Target, acyl carrier protein from Eisenbergiella: METVQEKVIHLIQKIGVEEEVKPEASLMDDLGLESLQIYTMLSDLEILFSIRIPEKVLMRVDTVQDMVNEIQKILGVS

Starting antibody Fv, with heavy (H:) and light (L:) chains each numbered sequentially and target residues left unprefixed: VH: DVQLVESGGGLVQPGGSRKLSCAASGFTFSDYLMHWVRQAPEKGLEWVAYILPNIDLKYYADTVKGRFTISRDNPKNTLFLQMTSLRSEDTAMYYCARTLLFLGYANRYMDVWGAGTTVTVSS VL: DIQLTQSPASLAVSLGQRVTISCRASESVNLEGDDLLQWYQQKPGQPPKLLIYAASNLESGVPARFSGSGSGTDFSLNIHPVEEDDIAMYFCQQSFKVPYTFGGGTKLEIK

Computed backbone of the complex, before any changes:
């Protein structure tokens, strides 16, 4: 059984990021994701979790862990 | 014609096991997050567990963690609750219920419930 | 865990009167401007039925004499005018975070 964090990291790793995807990594600065890739990542996360992620969530997201925290809020888990 | 029907309840001895089923009809089952909620006789409601629609993510109340397993079979439109190491305090009416998370987090409510199935844990 | 405290535990009123049931949460259930607090009605021998979601939104098919109000930690269910069909238990429920929790319930009777 995987956690939300594990599933998010796995999804981001499949985008083609060469580095190990760690929770503390900045999506843009550390993992090198560009805007189009981040929006594609959001779409993929919505499908994976069967949820809607408001676009304004990105204003609060810098790291992988930030994205995990936002998904946990949407799911109602800590 | 949206319907949830629980089955599999009955009398069981302490330490025993039982598997509950919840059959769904009248809606696209694989779109919905599914819950189990229980109610002991003349008591309040206790949320037991939920499972996401299409990914193996499950969450449990501490009172059942390690003893109960929630699962689903989307092709068969069926939700399950495998109960083990049953105790007298697990005696309750067990309901299944649905939530559509896709509409947004303001829509985290259980809009349809089944009629329930009773589990009685007694010597 | 978020505790929900309902009051009163029971009440009896005359037909046509107003009922107010209170629910207080031990911590805020507000997420991004939405108060994730529901009200359910349960008649004897039946499952709970959703009345109000997100504090104040009336579920489809629920009579307009039911209404919900409040925010953050303090919430109310209002029934006006009370009808015989309203004899039931009423529960508040939070969906802000797992474990989802319910209030202890309020029993409504008609004098």
């Amino acid at each position: 059984m995987e956690t939300v964090q594990e599933k998010v990291i796995h999804l981001i790793q499949k985008i083609g990021v060469e580095e190990e995807v760690k929770p503390e990594a900045s999506l843009m600065d550390d993992l090198g994701l560009e805007s189009l890739q981040i929006y594609t990542m959001l779409s993929d996360l919505e499908i994976l979790f069967s949820i809607r992620i408001p676009e304004k969530v990105l204003m609060r997201v810098d790291t992988v862990q930030d994205m995990v925290n936002e998904i946990q809020k949407i799911l109602g888990v800590s | 014609d949206v319907q949830l029907v629980e089955s599999g309840g009955g009398l069981v001895q302490p330490g025993g096991s039982r598997k509950l089923s919840c059959a769904a009809s009248g809606f696209t089952f694989s779109d919905y997050l599914m819950h189990w909620v229980r109610q002991a006789p003349e008591k309040g409601l206790e949320w037991v567990a939920y499972i996401l629609p299409n990914i193996d993510l499950k969450y449990y109340a501490d009172t059942v963690k390690g003893r109960f397993t929630i699962s689903r079979d989307n092709p068969k439109n069926t939700l399950f609750l495998q109960m083990t190491s049953l105790r007298s305090e697990d005696t309750a009416m067990y309901y299944c219920a649905r939530t559509l998370l896709f509409l947004g987090y303001a829509n985290r409510y259980m809009d349809v419930w089944g009629a329930g199935t009773t589990v009685t844990v007694s010597s | 865990d978020i505790q929900l405290t309902q009051s009163p535990a029971s009440l009896a009123v005359s037909l046509g009167q107003r009922v107010t049931i209170s629910c207080r949460a031990s911590e805020s259930v507000n997420l991004e401007g939405d108060d994730l607090l529901q009200w359910y009605q349960q008649k004897p021998g039946q499952p709970p039925k959703l009345l109000i979601y997100a504090a104040s939104n009336l579920e489809s098919g629920v009579p307009a004499r039911f209404s919900g109000s409040g925010s953050g930690t303090d919430f109310s269910l209002n029934i006006h005018p009370v009808e015989e069909d309203d004899i039931a238990m009423y529960f508040c429920q939070q969906s802000f975070k797992v474990p989802y929790t319910f209030g202890g319930g309020t029993k409504l009777e008609i004098k």

None of these binders was made or assayed; all structures and outcomes were computed.

## Step 1: H:53

The binder bearing H:proline 53 to lysine was predicted to fall far short of the working design, at this point the starting antibody. H:Pro53, in CDR-H2, had rested against the target's Ser50. The variant could not be placed reliably, so the cause was uncertain, though proline's rigid ring may have helped shape the loop.

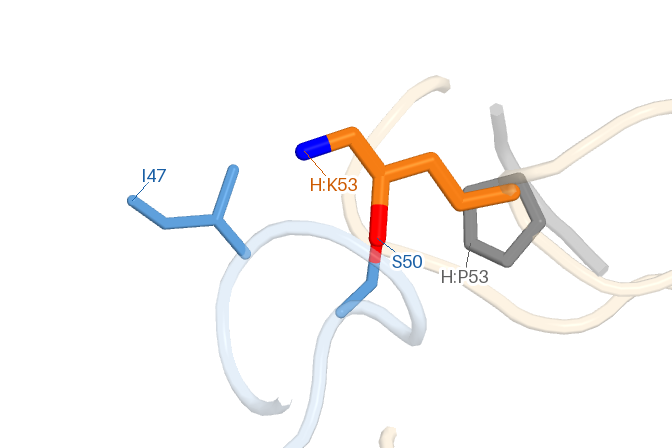
H:proline 53 to lysine near Ile47 and Ser50, with the old side chain gray, the new one orange and target residues blue. Only one of the repeated predictions is pictured each time, with dashes for its possible hydrogen bonds; the text counts only contacts that most of the models share.

## Step 2: H:102

With H:phenylalanine 102 to arginine in CDR-H3, the modelled interface was about as good as before, and the swap was not kept. The ring had touched Ile51; arginine lay against Ser50 instead, with a hydrogen bond between their backbones. The ring appeared dispensable.

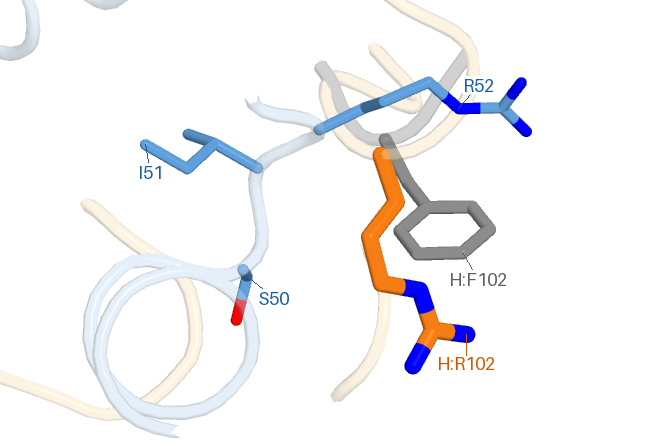
H:phenylalanine 102 to arginine beside Ser50, Ile51 and Arg52.

## Step 3: H:55

Swapping H:isoleucine 55 to methionine loosened the predicted hold on the target. Both side chains met Lys7 and Leu48, so the contacts did not explain the loss. This CDR-H2 position may prefer a compact, branched residue to a flexible one.

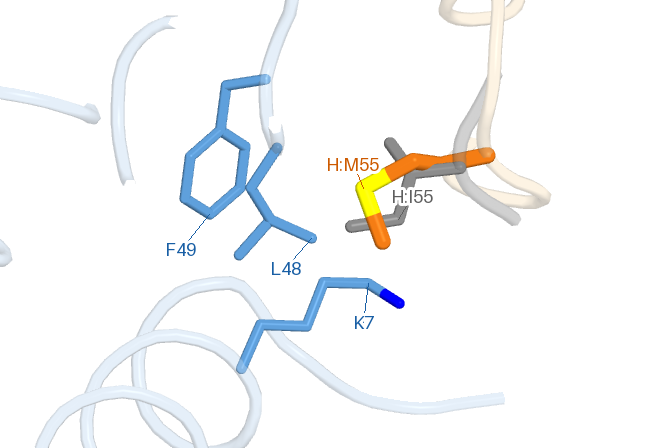
H:isoleucine 55 to methionine with Lys7, Leu48 and Phe49.

## Step 4: H:102

H:phenylalanine 102 to glutamate was a probable wash in the prediction and was set aside. Like arginine, glutamate traded Ile51 for Ser50. Opposite charges fared alike, suggesting that charge mattered little here.

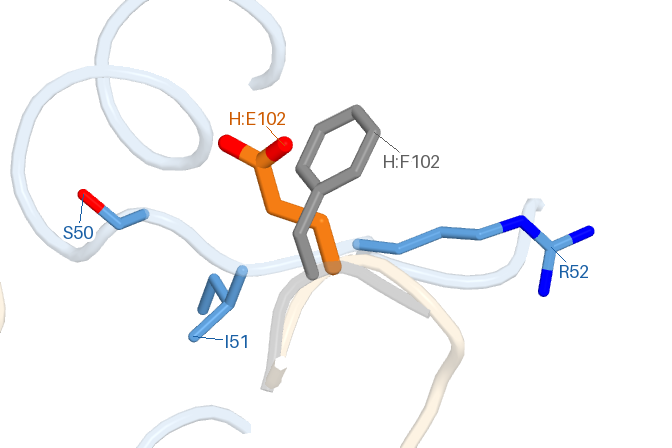
H:phenylalanine 102 to glutamate alongside Ser50, Ile51 and Arg52.

## Step 5: H:52

The H:leucine 52 to tryptophan variant was computed to engage the target less strongly than the working design. Leucine had nestled against both Phe49 and Leu75. Tryptophan kept Leu75 but exchanged the Phe49 packing for a hydrogen bond to its backbone. Although other CDR-H2 residues gained contacts, the bulky ring seemed a poorer fit for this hydrophobic patch.

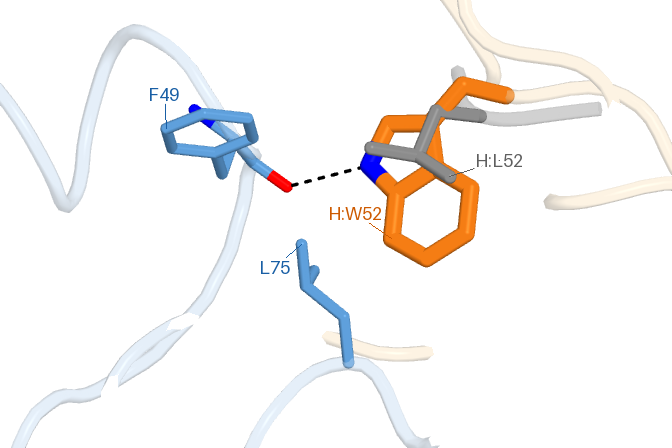
H:leucine 52 to tryptophan near Phe49 and Leu75.

## Step 6: L:32

The binder bearing L:glutamate 32 to aspartate was predicted to outperform the working design, and replaced it. In CDR-L1, glutamate had formed a salt bridge with Arg60 while lying near the like-charged Glu70. Aspartate kept the bridge, settled against Lys56 and hydrogen-bonded to it through its own backbone. The shorter acid probably suited these two basic residues better. Elsewhere, H:Ile55 gained Phe49 and H:Tyr105 lost Ile74.

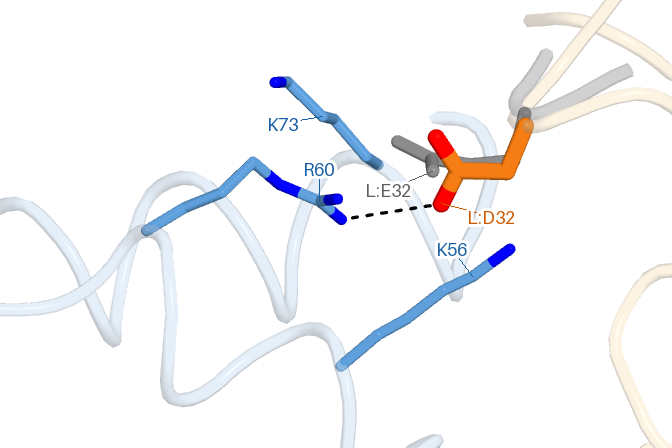
L:glutamate 32 to aspartate with Lys56, Arg60 and Lys73.

## Step 7: H:55

For H:isoleucine 55 to arginine, the modelled interface was worse than the working design's. Isoleucine had touched Lys7, Leu48 and Phe49, whereas arginine found no lasting partner. A new salt bridge from H:Asp56 to Lys7 did not make up the difference. As with methionine, a long, flexible side chain seemed ill suited.

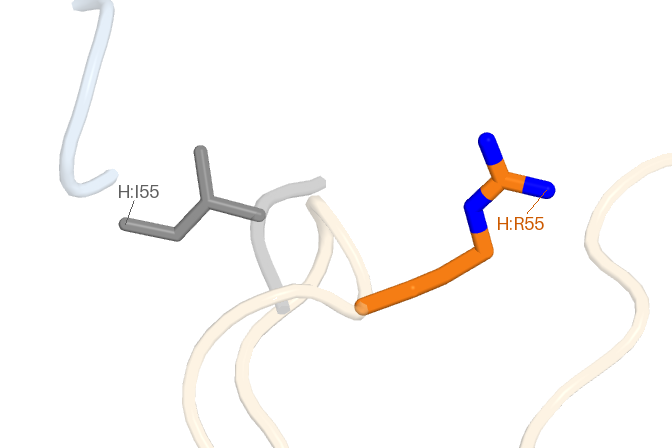
H:isoleucine 55 to arginine, with the old binder laid onto the new pose and no target residue near enough to draw.

## Step 8: L:31

Swapping L:leucine 31 to aspartate left the predicted hold far looser. Leucine had leaned on Lys73, which aspartate only grazed, forming no salt bridge. The useful partner was probably the lysine's hydrocarbon stem rather than its charged tip.

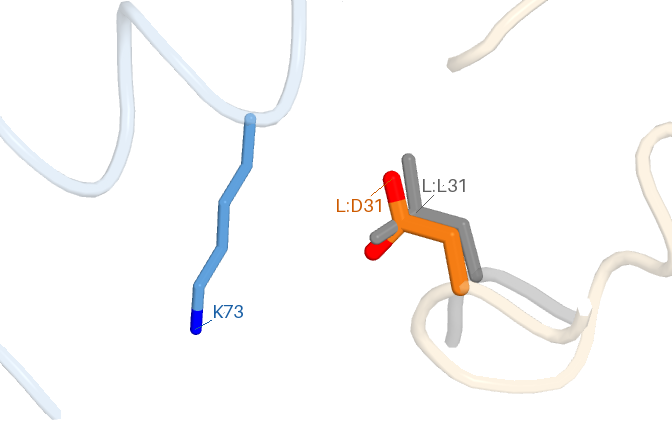
L:leucine 31 to aspartate beside Lys73.

## Step 9: H:59, L:96 and L:98

Together, H:tyrosine 59 to asparagine, L:phenylalanine 96 to threonine and L:valine 98 to arginine were a probable large impairment in the prediction. H:Tyr59 and CDR-L3's L:Val98 had both contacted Val77, L:Val98 had shared a backbone hydrogen bond with Gly76, and L:Phe96 had skimmed Gly76. No dependable pose emerged. Polar replacements around Val77 were a plausible cause, but no single swap could be blamed.

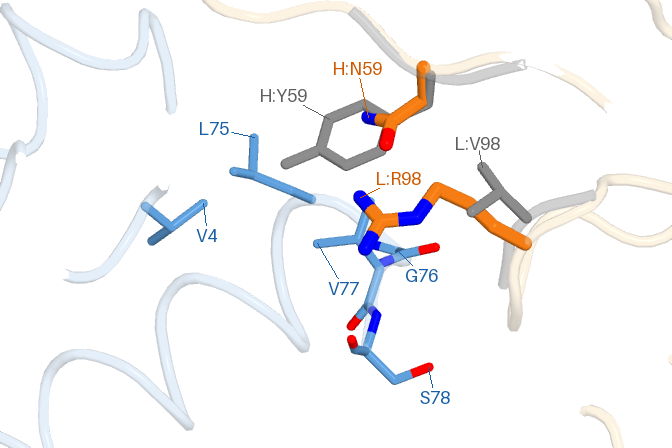
L:valine 98 to arginine and H:tyrosine 59 to asparagine near Gly76 and Val77, with the variant laid onto the earlier pose.

## Step 10: H:101, H:102 and H:108

The variant with H:leucine 101 to phenylalanine, H:phenylalanine 102 to proline and H:arginine 108 to lysine was computed to bind about as strongly as the working design, which stayed. H:101 shifted from Ile51 to Ser50. Proline kept Ile51 but lost the backbone bond to Ser50, while H:Leu103 gained backbone bonds to Ser50 and Arg52, perhaps compensating. Lysine reproduced arginine's hydrogen bonds to the Lys73 and Ile74 backbone.

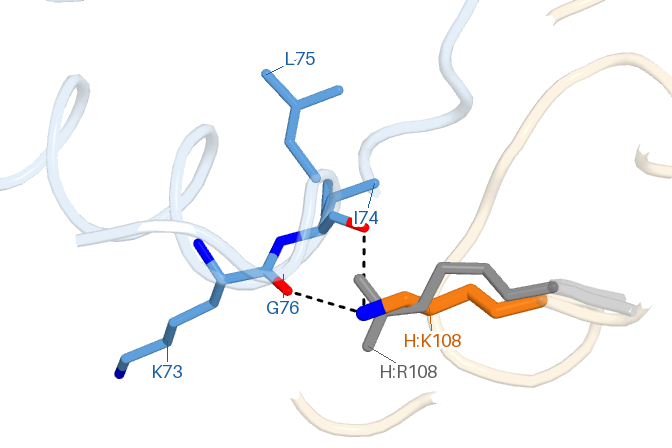
H:arginine 108 to lysine with Lys73, Ile74, Leu75 and Gly76.

## Step 11: H:102

The binder bearing H:phenylalanine 102 to asparagine was predicted to perform like the working design and was not adopted. Asparagine still touched Ile51 but lacked the backbone bond to Ser50, so that bond also looked optional.

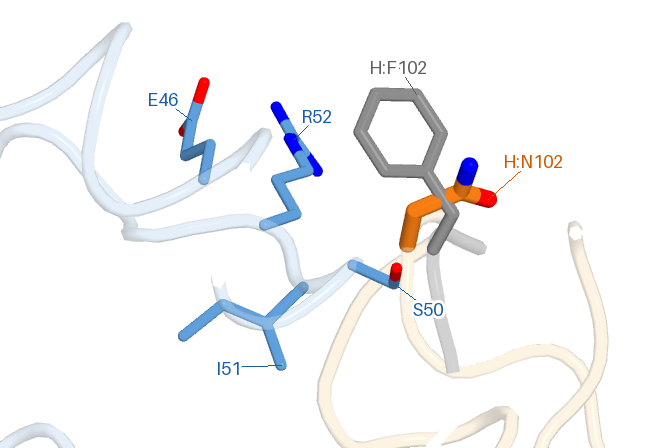
H:phenylalanine 102 to asparagine near Glu46, Ser50, Ile51 and Arg52.

## Step 12: H:52, H:108 and L:100

With H:leucine 52 to phenylalanine, H:arginine 108 to lysine and L:tyrosine 100 to threonine, the modelled interface was much worse. Like tryptophan, H:Phe52 kept Leu75 but stopped packing against Phe49. The lysine's backbone partners shifted to Ile74 and Leu75, and L:100 lost its faint touch on Leu75 and Gly76. Step 5 made the aromatic swap a suspect, though its share was not isolated.

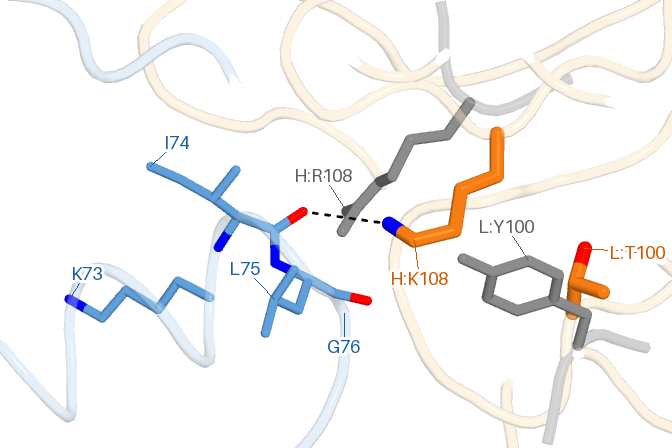
H:arginine 108 to lysine and L:tyrosine 100 to threonine beside Lys73 through Gly76.

## Step 13: H:53, H:101 and L:98

Combining H:proline 53 to leucine, H:leucine 101 to valine and L:valine 98 to leucine loosened the predicted hold greatly. The original residues had met Ser50, Ile51 and Val77, respectively; the variant had no trustworthy placement. This echoed the earlier loss of H:Pro53, but the swaps could not be separated.

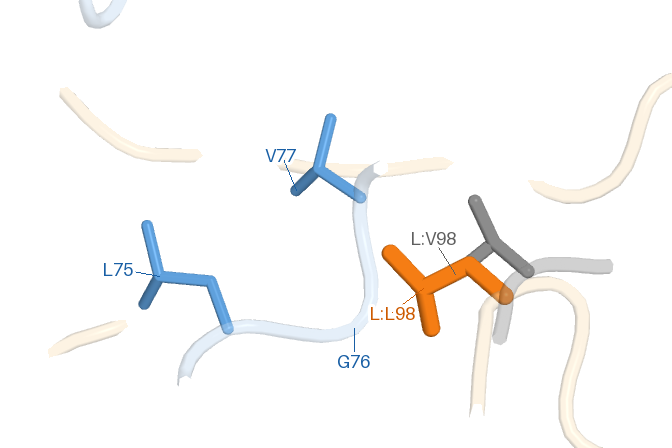
L:valine 98 to leucine near Leu75, Gly76 and Val77.

## Step 14: H:106

H:alanine 106 to glutamate was a probable improvement in the prediction and joined the working design. Neither residue made a persistent target contact, leaving the gain largely unexplained. H:Leu101 newly reached Leu75, so the effect may have come indirectly through the shape of CDR-H3.

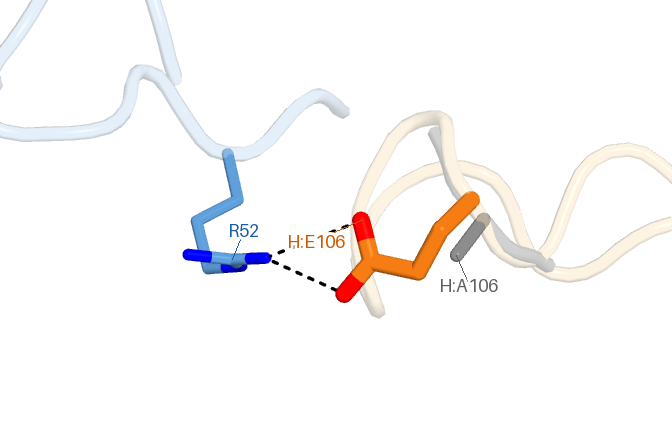
H:alanine 106 to glutamate with Arg52.

## Step 15: H:55, H:102 and L:100

The variant with H:isoleucine 55 to valine, H:phenylalanine 102 to arginine and L:tyrosine 100 to phenylalanine was computed to engage the target more strongly, and all three were carried forward. Valine, compact and branched, kept Lys7 and Leu48 but released Phe49. Arginine kept Ser50 and gave up Ile51, while L:Phe100 brushed Leu75 and Gly76 as tyrosine had. These contacts did not account for the gain, and the arginine alone had earlier made no clear difference.

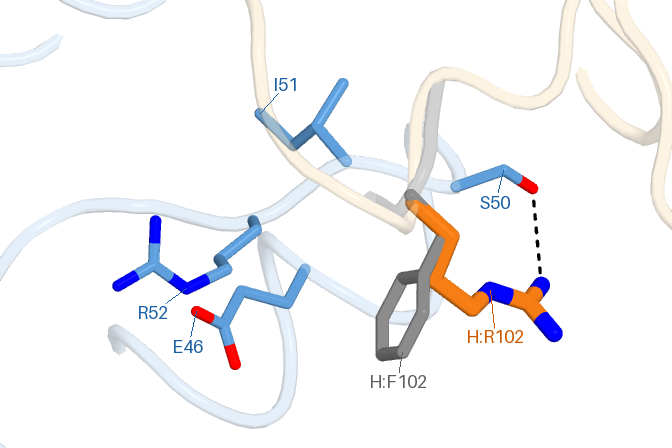
H:phenylalanine 102 to arginine among Glu46, Ser50, Ile51 and Arg52.

## Step 16: H:50, H:57 and H:59

The binder bearing H:tyrosine 50 to methionine, H:leucine 57 to glutamine and H:tyrosine 59 to arginine was predicted to underperform the working design badly. Methionine lacked the hydroxyl to continue tyrosine's hydrogen bond to the Leu75 backbone. Leucine had covered Thr3, Lys7 and Phe49, whereas glutamine scarcely reached Lys7. Arginine kept Val77, but L:Val98 lost it. Any of these losses could have contributed.

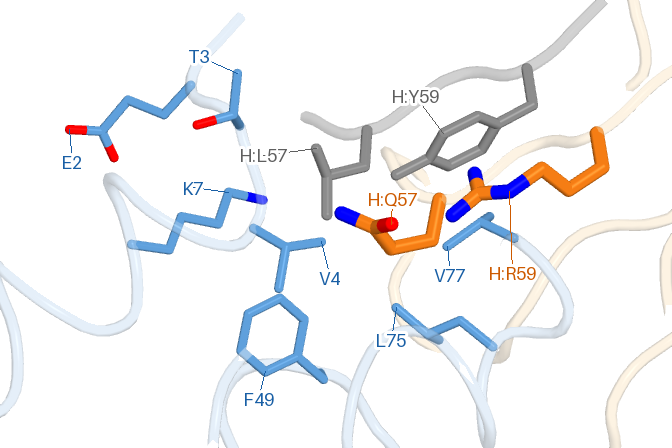
H:leucine 57 to glutamine and H:tyrosine 59 to arginine near Thr3, Lys7, Phe49 and Val77.

## Step 17: H:52, H:59 and L:97

For H:leucine 52 to phenylalanine, H:tyrosine 59 to isoleucine and L:lysine 97 to serine, the modelled interface was far worse than the working design's. H:Phe52 again missed Phe49. Isoleucine still met Val77, but L:Val98 no longer did, and L:97 remained marginal at Gly76. Poorer hydrophobic packing was a reasonable, if unproven, explanation.

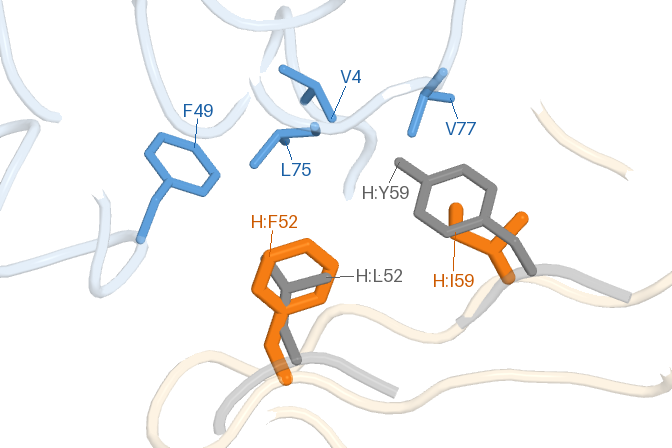
H:leucine 52 to phenylalanine and H:tyrosine 59 to isoleucine with Val4, Phe49, Leu75 and Val77.

## The final design

The best design came from step 15, with a confidently modelled interface and far better predicted binding than the start. It carried L:Asp32, H:Glu106, H:Val55, H:Arg102 and L:Phe100.

Final sequence: VH: DVQLVESGGGLVQPGGSRKLSCAASGFTFSDYLMHWVRQAPEKGLEWVAYILPNVDLKYYADTVKGRFTISRDNPKNTLFLQMTSLRSEDTAMYYCARTLLRLGYENRYMDVWGAGTTVTVSS VL: DIQLTQSPASLAVSLGQRVTISCRASESVNLDGDDLLQWYQQKPGQPPKLLIYAASNLESGVPARFSGSGSGTDFSLNIHPVEEDDIAMYFCQQSFKVPFTFGGGTKLEIK

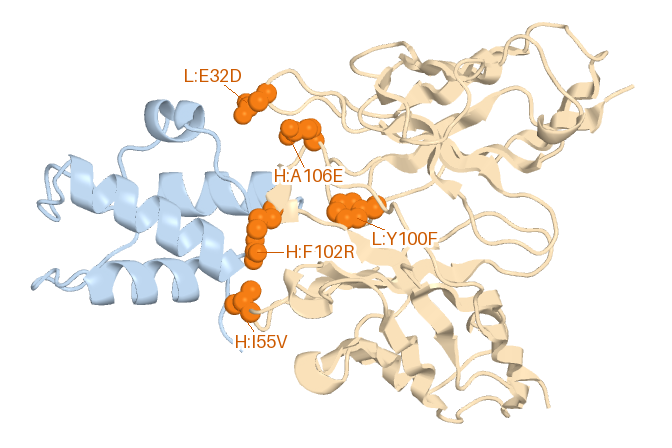
The final complex, with the target pale blue, the binder pale orange and side chains that differ from the start as orange spheres.

## What the target wanted

The predictions favored nonpolar packing from CDR-H2: H:Leu52 across Phe49 and Leu75, H:Pro53 on Ser50, a compact branched residue at H:55 against Lys7 and Leu48, and H:Leu57 over Thr3, Lys7 and Phe49. On the light chain, they favored leucine at L:31 against Lys73 and a short acid at L:32 by Lys56 and Arg60, even though Glu70 lay close to it in the final model.

The best design also hydrogen-bonded to the backbone from Lys73 to Gly76 through H:Tyr50, H:Arg108 and L:Val98, and held Val77 with H:Tyr59 and L:Val98. These positions were changed only in combinations, so their individual worth remained uncertain, as did the reason H:Glu106 helped. H:102 accepted widely varied chemistry.

The predictions argued against aromatic rings at H:52, replacing H:Pro53, long flexible side chains at H:55, and trading the packing at L:31 for an acid merely because a lysine was nearby.